# Fitting an antibody to a Lacticaseibacillus DUF2187 protein

This site on a DUF2187 domain-containing protein from Lacticaseibacillus mixes acids, lysines and exposed hydrophobic side chains. A binder must cover the oily patches without burying charges that lack partners. All structures and outcomes here come from prediction and may differ from real binding.

Target: MDTQEIALGDKVTVKKNADVPLTFKGTVEKIYVNSALLTIDDFDSEDAVVVDDLKNKTVVNFKHIRKGGKPVTAPKPEEDEKK

Starting antibody Fv: VH: QVQLQQSGAELARPGASVKLSCKASGYPFTYFHIQWLKQRPGQGLEWIGAINPYDGSTKFTQKFKDKATLTADKSSTTAYMQLSSLASEDSAVYYCARGLYLGLFFDYWGQGTTLTVSS VL: QAVVTQESALTTSPGETVTLTCRSSTGAITENMIVNWVQEKPDHLFTGLIGGTDFRAPGVPARFSGSLIGDKAALIITGAQTEDEAIYFCALLYDDLYVFGGGTKLTVL

Predicted structure:
């Protein structure tokens, strides 16, 4: 049960796997139902051509995103409060 | 420069099968999905499915699960779609397109392959 | 079994702002849904314009923008040009599967 809610601006890590072809550190730019649009901040130099082709952004499913080494979960719906 | 070159027009009989190809160049082939789409005359686009060339995994809409088979050959950087049990409603132009993981963009498209199924 | 609906045709004039819309049969399109816009020019020339609802693909002119308006997704062309005459498709991502709308034929007169 060691998970963290993902939030805009979070610094996260992604490791290369069958679904995500890049290992990188990124920043959460937009949150979707099961995935997030990440800005690619730090990456292996051999991936530079692909990162440039992607314009330093890609969409990654939450299951591949780590924050502080822990898996992330969708943010809980709390926008209905504080004004 | 990214290019997706599709195979030429096909003429087939009902009940036959056809295998369409999509040759990718100008980028690392396994880094992007290849997506397949169908456009019938006077109609919009239908998304058929996608393949991840890294491991060959696929996803399909329910309509095409038993109609289409997607494969990819890393050594030739070519994706293939086989359509089986052809019928007149399979007559269409078929496109391949490059997509990000989960298909965020359809940025580069092939030129299309016309399939005609007739008696 | 989602259905994506677009205007079948719209007409505008050079220099005008035109808004194309995209509606989902499953309910309002919200900011947590992935929306793509694709342009088809004559002779089956397809180009991706917008991903992630409002992220403009590289090389796409700044006059194209994506947003949400009410319960729909929108493609807005600010200052339409004659070369923008085309068919525009939206596509929505449902459970990792794309569903395309029927396309909007934009005429620029």
């Amino acid at each position: 049960m060691d998970t963290q809610e993902i939030a805009l601006g979070d610094k996260v890590t992604v490791k290369k796997n069958a679904d995500v072809p890049l290992t990188f550190k990124g920043t959460v730019e937009k949150i979707y139902v099961n995935s997030a649009l990440l800005t690619i901040d730090d990456f292996d130099s051999e991936d530079a051509v692909v990162v440039d082709d992607l314009k330093n952004k890609t969409v990654v499913n939450f299951k591949h995103i780590r924050k502080g080494g822990k898996p992330v979960t969708a943010p809980k719906p709390e926008e209905d409060e504080k004004k | 420069q990214v290019q997706l070159q599709q195979s030429g027009a096909e003429l087939a009989r009902p009940g036959a099968s056809v295998k369409l190809s999509c040759k990718a160049s100008g980028y690392p082939f396994t880094y992007f999905h290849i997506q397949w789409l169908k456009q019938r005359p006077g109609q919009g686009l239908e998304w058929i499915g996608a393949i991840n060339p890294y491991d060959g995994s696929t996803k399909f809409t329910q309509k095409f699960k038993d109609k289409a088979t997607l494969t990819a050959d890393k050594s030739s950087t070519t994706a293939y779609m086989q359509l089986s049990s052809l019928a007149s409603e399979d007559s269409a132009v078929y496109y391949c397109a490059r997509g990000l993981y989960l298909g965020l963009f359809f940025d580069y498209w092939g030129q299309g392959t016309t399939l005609t199924v007739s008696s | 079994q989602a259905v994506v609906t677009q205007e079948s045709a719209l007409t505008t004039s050079p220099g005008e702002t035109v808004t194309l819309t995209c509606r989902s049969s499953t309910g309002a399109i919200t900011e947590n849904m992935i929306v793509n816009w694709v342009q088809e020019k004559p002779d089956h020339l397809f180009t991706g314009l917008i991903g992630g609802t409002d992220f403009r693909a590289p090389g796409v002119p700044a006059r194209f923008s994506g947003s949400l308006i009410g319960d729909k997704a929108a493609l807005i062309i600010t200052g339409a040009q004659t070369e923008d005459e085309a068919i525009y498709f939206c596509a929505l991502l449902y459970d990792d599967l794309y569903v395309f709308g029927g396309g909007t034929k934009l005429t620029v007169l």

HC and LC mark the binder's heavy and light chains, each numbered sequentially; unmarked residues are the target's. Each variant is built on, and compared with, the best design so far.

## 1. HC L100V/Y101H

Problem: HC Leu100 touches Leu54, and HC Tyr101 touches Asp19. Is this pair predicted to raise binding?

Solution: It isn't; predicted binding is flat, and neither substitution is kept. The valine still reaches Leu54, while the histidine trades Asp19 for Val59, apparently an even exchange.

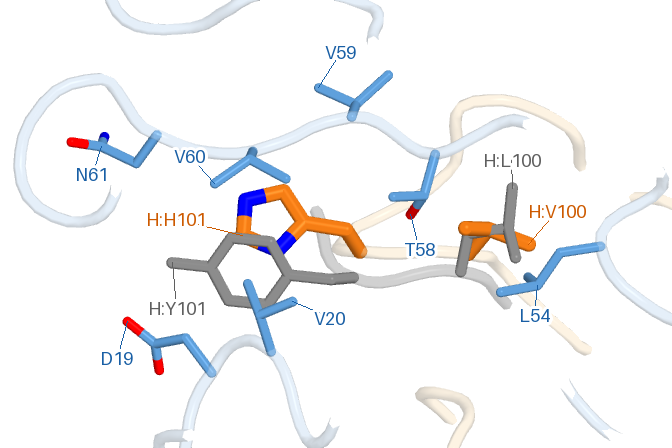
HC L100V/Y101H near Asp19, Leu54 and Val59, with old side chains gray, new ones orange and target residues blue. Throughout, dashed lines are the polar contacts of just the one model drawn; a bond that most other predictions lack is treated as absent in the text.

## 2. HC F32Y

Problem: HC Phe32 rests against Leu54. Does the F32Y variant lose predicted affinity?

Solution: No, it gains and becomes the best design so far. The tyrosine keeps Leu54 and hydrogen-bonds to the Asp53 backbone, which probably outweighs HC Tyr101 leaving Asp19.

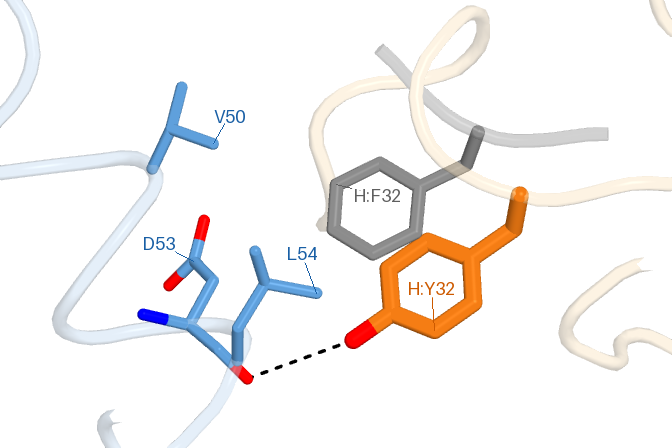
HC F32Y beside Val50, Asp53 and Leu54.

## 3. HC Y32F, LC M33E

Problem: HC Tyr32 bonds to Asp53; LC Met33 grazes Tyr32 and Val33. Would these substitutions strengthen the modelled grip?

Solution: No, they weaken it and are dropped. The phenylalanine touches Val50 and Leu54 but cannot hydrogen-bond, a likely cost given variant 2. The glutamate stays peripheral, and LC Asn32 loses Tyr32.

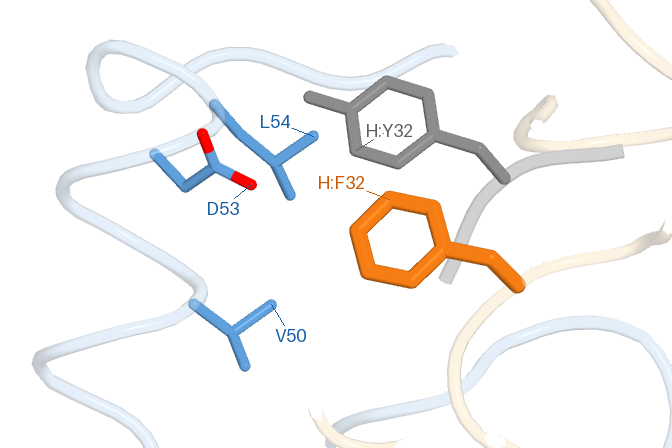
HC Y32F beside Val50, Asp53 and Leu54.

## 4. LC M33E/F55L

Problem: LC Met33 skims Tyr32 and Val33, and LC Phe55 skims Lys57. Does this pair raise predicted binding?

Solution: It doesn't; it lowers it and is discarded. The leucine finds Leu37, but LC Asn32 again loses Tyr32. That recurring loss casts suspicion on M33E, without isolating it.

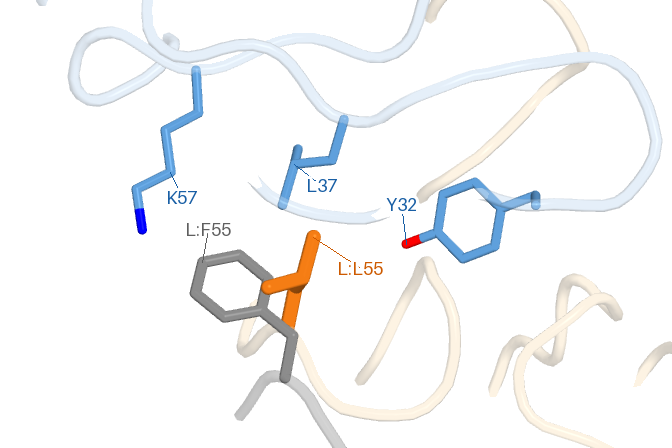
LC F55L with Tyr32, Leu37 and Lys57.

## 5. HC Y32F/Y101P, LC M33E

Problem: HC Tyr32 bonds to Asp53, HC Tyr101 has no lasting partner, and LC Met33 is peripheral. Does this variant lose predicted affinity?

Solution: Yes, and it is set aside. The proline meets Pro21, but this apparently cannot offset the same losses seen in variant 3.

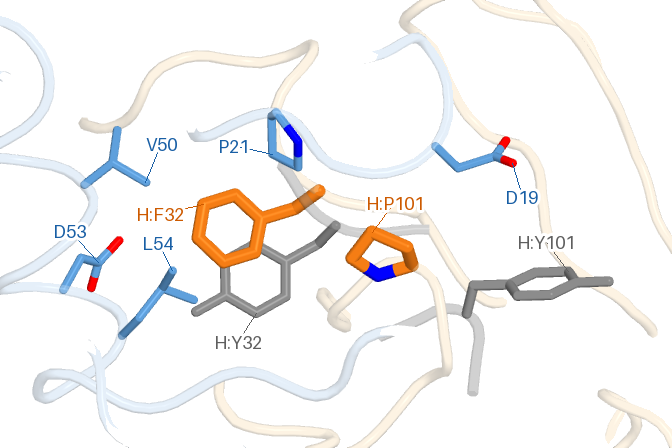
HC Y32F/Y101P near Pro21, Asp53 and Leu54.

## 6. HC N52I/Y54M, LC M33Y

Problem: HC Asn52 bonds to the Ala18 backbone, HC Tyr54 covers Ala18 and Pro21, and LC Met33 is peripheral. Would these substitutions tighten the predicted grip?

Solution: No, it stays roughly where it was, so none is kept. The methionine covers the same residues, the isoleucine touches Asp19, and the new tyrosine remains marginal. HC His33 bonds to the Asp19 backbone, perhaps replacing the lost Ala18 bond.

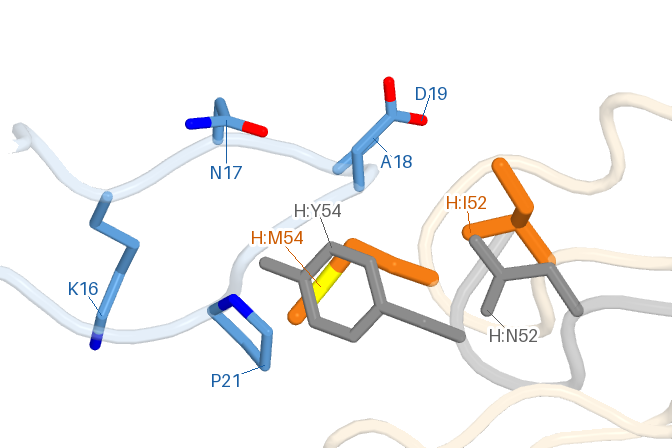
HC N52I/Y54M against Ala18, Asp19 and Pro21.

## 7. HC Y31W

Problem: HC Tyr31 lies against Pro21 and Val50 and bonds to the Pro21 backbone. Is Y31W expected to raise binding?

Solution: It isn't; predicted binding falls, and the tyrosine stays. Tryptophan touches Pro21, Val49, Val50 and Asp53, and contacts form elsewhere, but the Pro21 bond disappears. A hydroxyl-bearing ring may matter more than extra surface.

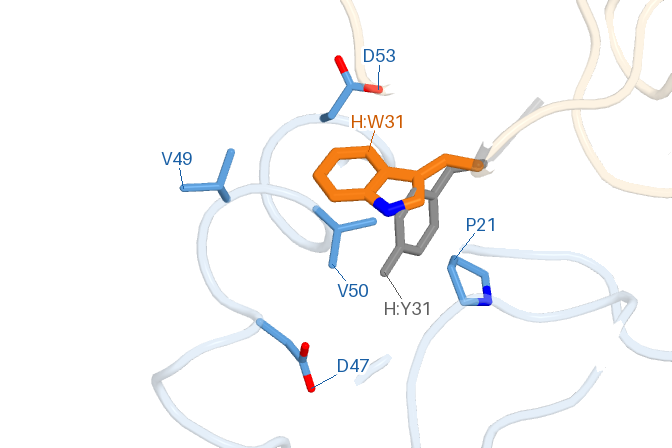
HC Y31W among Pro21, Val49, Val50 and Asp53.

## 8. HC Y31N/Y32I, LC Y98S

Problem: HC Tyr31 and HC Tyr32 engage Pro21, Val50, Asp53 and Leu54; LC Tyr98 has no regular contact. Does this variant lose predicted affinity?

Solution: Yes, and it is dropped. The binder cannot be placed reliably, so contacts offer no explanation, though losing both HC rings is a plausible cause.

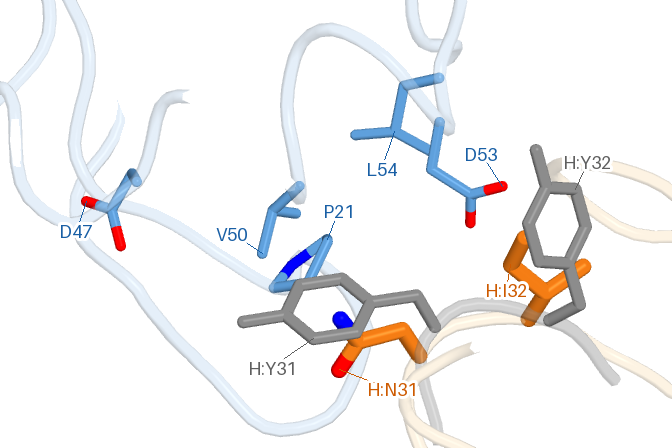
HC Y31N/Y32I near Pro21, Val50 and Asp53.

## 9. HC L104P

Problem: HC Leu104 sits against Val59. Would L104P strengthen the modelled grip?

Solution: No, it weakens it, and the leucine stays. Proline makes no lasting contact, probably because it is too short, and it may also constrain the loop.

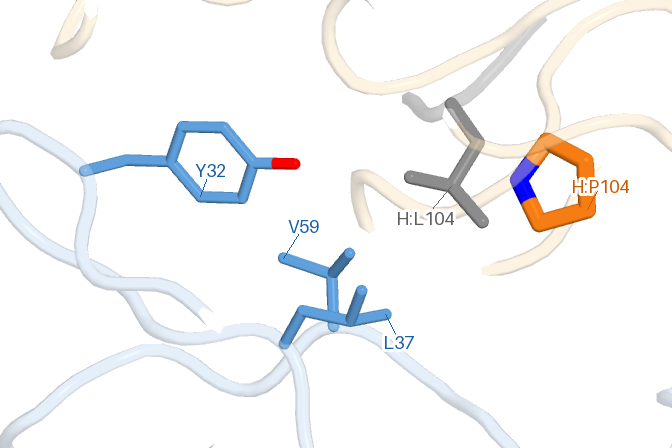
HC L104P with Tyr32, Leu37 and Val59.

## 10. HC Y32R

Problem: HC Tyr32 touches Leu54 and bonds to the Asp53 backbone. Does Y32R raise predicted binding?

Solution: It doesn't; binding is flat, and the tyrosine remains. Arginine gives up Leu54 but forms a salt bridge with Asp53, suggesting that a polar link to this residue can take either form.

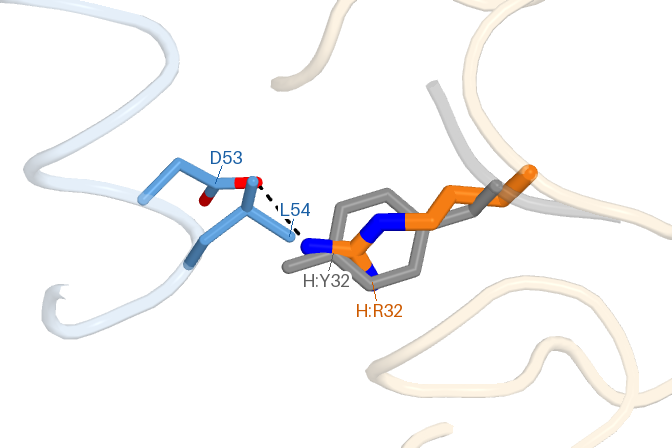
HC Y32R beside Asp53 and Leu54.

## 11. LC E31D/D54N/F55L

Problem: LC Glu31 brushes Lys30, Ile31 and Tyr32; LC Asp54 forms a salt bridge with Lys30; LC Phe55 grazes Lys57. Does this variant lose predicted affinity?

Solution: No, it gains, and all three substitutions carry forward. The aspartate stays marginal, the asparagine hydrogen-bonds to Lys30, and the leucine meets Leu37. That hydrophobic contact may help, but it also appeared in the weaker variant 4, so credit stays with the group.

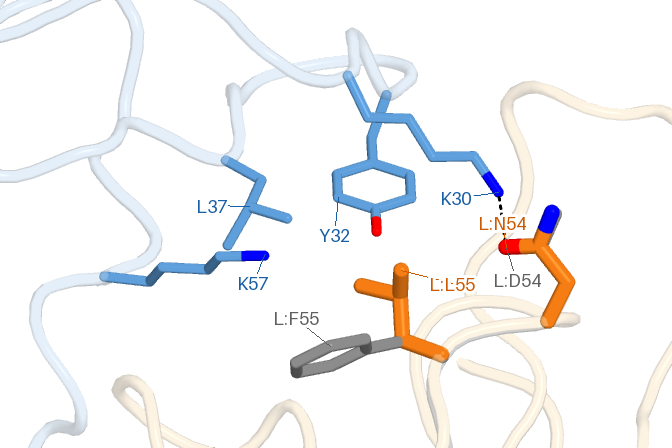
LC D54N/F55L near Lys30, Leu37 and Lys57.

## 12. HC N52S/Y54L

Problem: HC Asn52 bonds to the Ala18 backbone, and HC Tyr54 covers Ala18 and Pro21. Would this pair strengthen the predicted grip?

Solution: Yes, and both are kept. The serine preserves the bond and nestles against Ala18, while the leucine touches Lys16 and Pro21. Smaller side chains may let neighbors settle: HC His33 bonds to the Ala18 backbone, HC Tyr32 reaches Val50, and HC Tyr31 shifts from Pro21 to Asp47.

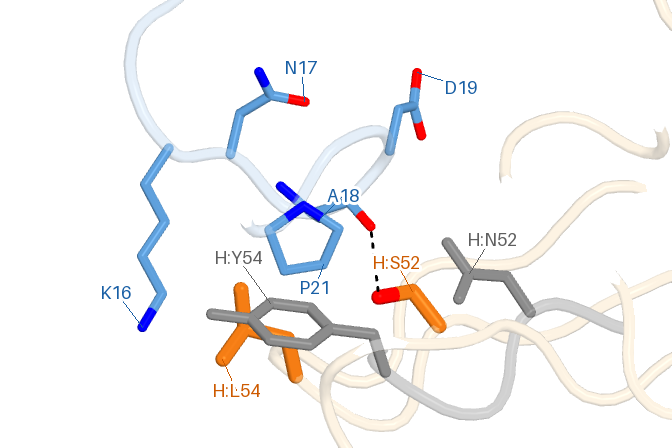
HC N52S/Y54L against Lys16, Ala18 and Pro21.

## 13. HC Y31D/L102D

Problem: HC Tyr31 touches Leu22 and Val50 and bonds to Asp47; HC Leu102 touches Asn61. Is this pair predicted to raise binding?

Solution: It isn't; predicted binding drops sharply, and both are discarded. HC Asp31 pairs with Lys16 and HC Asp102 bonds to Ser35, but several contacts with Val50 vanish. Charged links seem a poor substitute for hydrophobic cover here.

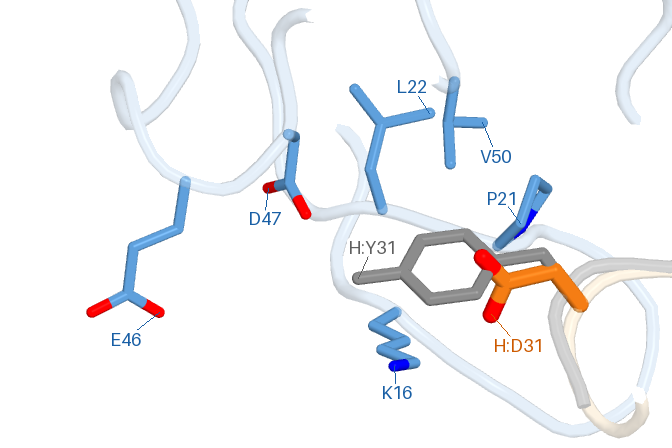
HC Y31D near Lys16, Leu22, Asp47 and Val50.

## 14. HC Y31Q

Problem: HC Tyr31 spans Leu22, Asp47 and Val50. Does the Y31Q variant lose predicted affinity?

Solution: Yes, heavily, so the tyrosine stays. Glutamine bonds to the Pro21 backbone but leaves all those partners, and HC Pro28 loses Val50. Hydrogen bonding without the ring appears insufficient.

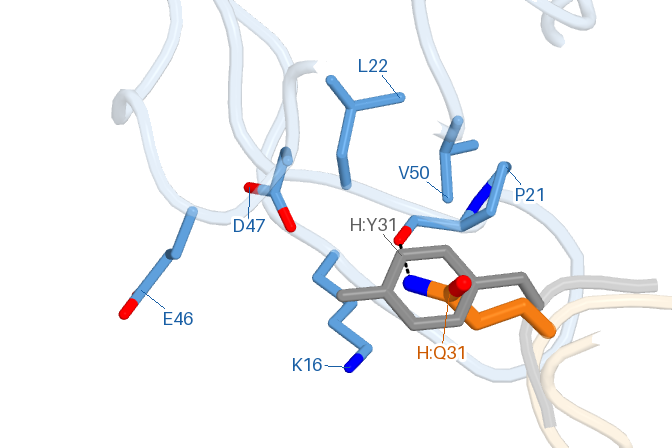
HC Y31Q near Pro21, Leu22, Asp47 and Val50.

## 15. HC S52Y/L54V, LC I34F

Problem: HC Ser52 bonds to Ala18, HC Leu54 touches Lys16 and Pro21, and LC Ile34 touches Tyr32. Would these substitutions strengthen the modelled grip?

Solution: No, they weaken it greatly and are dropped. No dependable binding arrangement emerges. The new rings may crowd the interface, but the cause is unresolved.

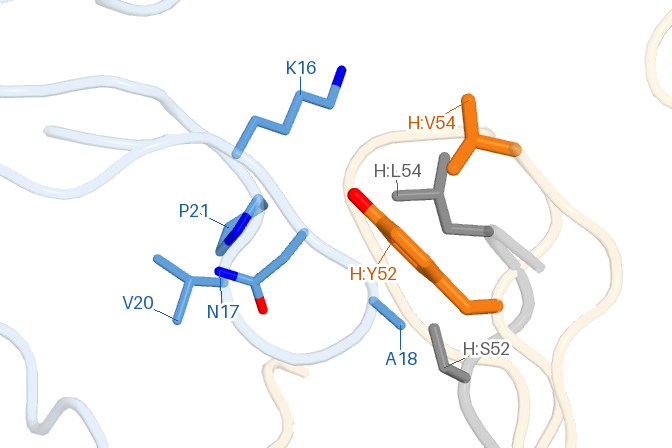
HC S52Y/L54V near Lys16, Ala18 and Pro21.

## 16. HC Y32V, LC P58N

Problem: HC Tyr32 touches Val50 and bonds to Asp53; LC Pro58 touches Lys55. Does this pair raise predicted binding?

Solution: It doesn't; it lowers it steeply and is discarded. The asparagine retains Lys55, but the valine loses hold of the target, and HC Tyr31 loses Leu22 and its Asp47 bond. The short, nonpolar valine is the likelier cause.

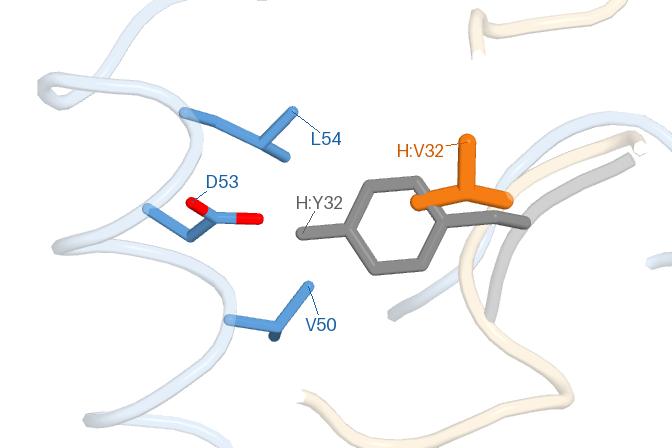
HC Y32V with Val50, Asp53 and Leu54.

## 17. HC R98F/Y101R

Problem: HC Arg98 forms a salt bridge with Asp53, and HC Tyr101 again touches Asp19. Does this variant lose predicted affinity?

Solution: Yes, by a wide margin, and neither is kept. The phenylalanine finds no partner, and the new arginine only skims Leu54, Lys57 and Val59. HC Tyr31 again loses Leu22 and its Asp47 bond. The missing salt bridge probably contributes, though it is not tested alone.

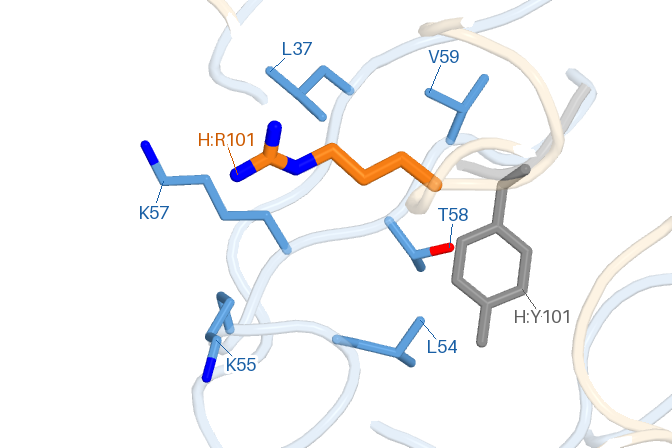
HC Y101R near Leu54, Lys57 and Val59, with the old binder superimposed on the new pose.

## 18. LC N32R/L55Y

Problem: LC Asn32 touches Tyr32 and Val33, bonding backbone to backbone with Val33; LC Leu55 touches Leu37. Would this pair strengthen the predicted grip?

Solution: No, it barely changes, and neither is kept. The backbone bond survives, presumably because it needs no particular side chain. The tyrosine retains Leu37 and bonds to Glu29, perhaps offsetting lost side-chain contacts with Val33 and Asp19.

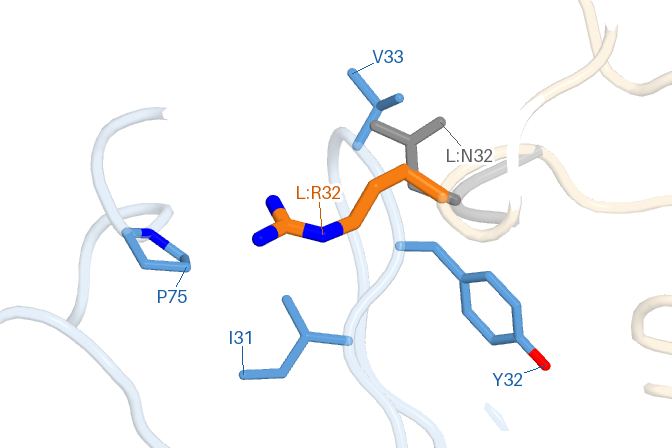
LC N32R beside Ile31, Tyr32 and Val33.

## The final design

Variant 12 is best overall, carrying HC F32Y/N52S/Y54L and LC E31D/D54N/F55L. Its predicted binding is far better than the start's, with moderate confidence in the modelled interface.

Final sequence: VH: QVQLQQSGAELARPGASVKLSCKASGYPFTYYHIQWLKQRPGQGLEWIGAISPLDGSTKFTQKFKDKATLTADKSSTTAYMQLSSLASEDSAVYYCARGLYLGLFFDYWGQGTTLTVSS VL: QAVVTQESALTTSPGETVTLTCRSSTGAITDNMIVNWVQEKPDHLFTGLIGGTNLRAPGVPARFSGSLIGDKAALIITGAQTEDEAIYFCALLYDDLYVFGGGTKLTVL

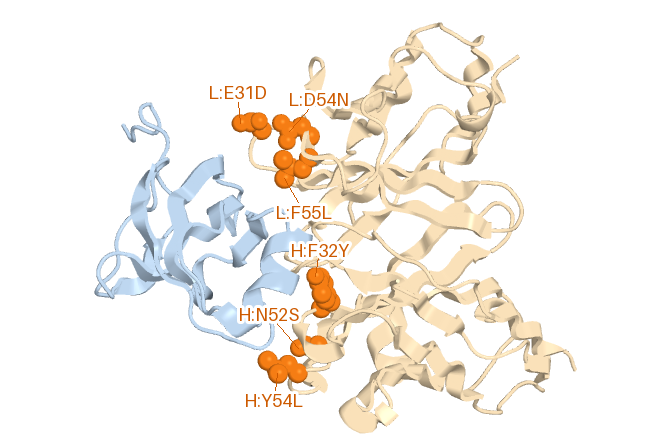
The final complex, target pale blue and binder pale orange, with substituted side chains as orange spheres.

## What this target wants

The predictions favor a binder centered on the helical patch around Asp47, Val50 and Asp53. HC position 31 prefers tyrosine, whose ring covers Leu22 and Val50 while it bonds to Asp47. HC position 32 needs a polar link to Asp53, from tyrosine or arginine, alongside the salt bridge from HC Arg98.

Around that core, they favor serine and leucine together at HC positions 52 and 54 against the Lys16 to Pro21 loop, and HC Leu104 against Val59. LC position 32 supplies a backbone bond to Val33, and LC position 55 can meet Leu37 with leucine or tyrosine.

They disfavor replacing HC Tyr31, purely nonpolar residues at HC position 32, and proline at HC position 104. Less certainly, since these substitutions come only in combinations, they argue against removing HC Arg98, tyrosine at HC position 52 and glutamate at LC position 33.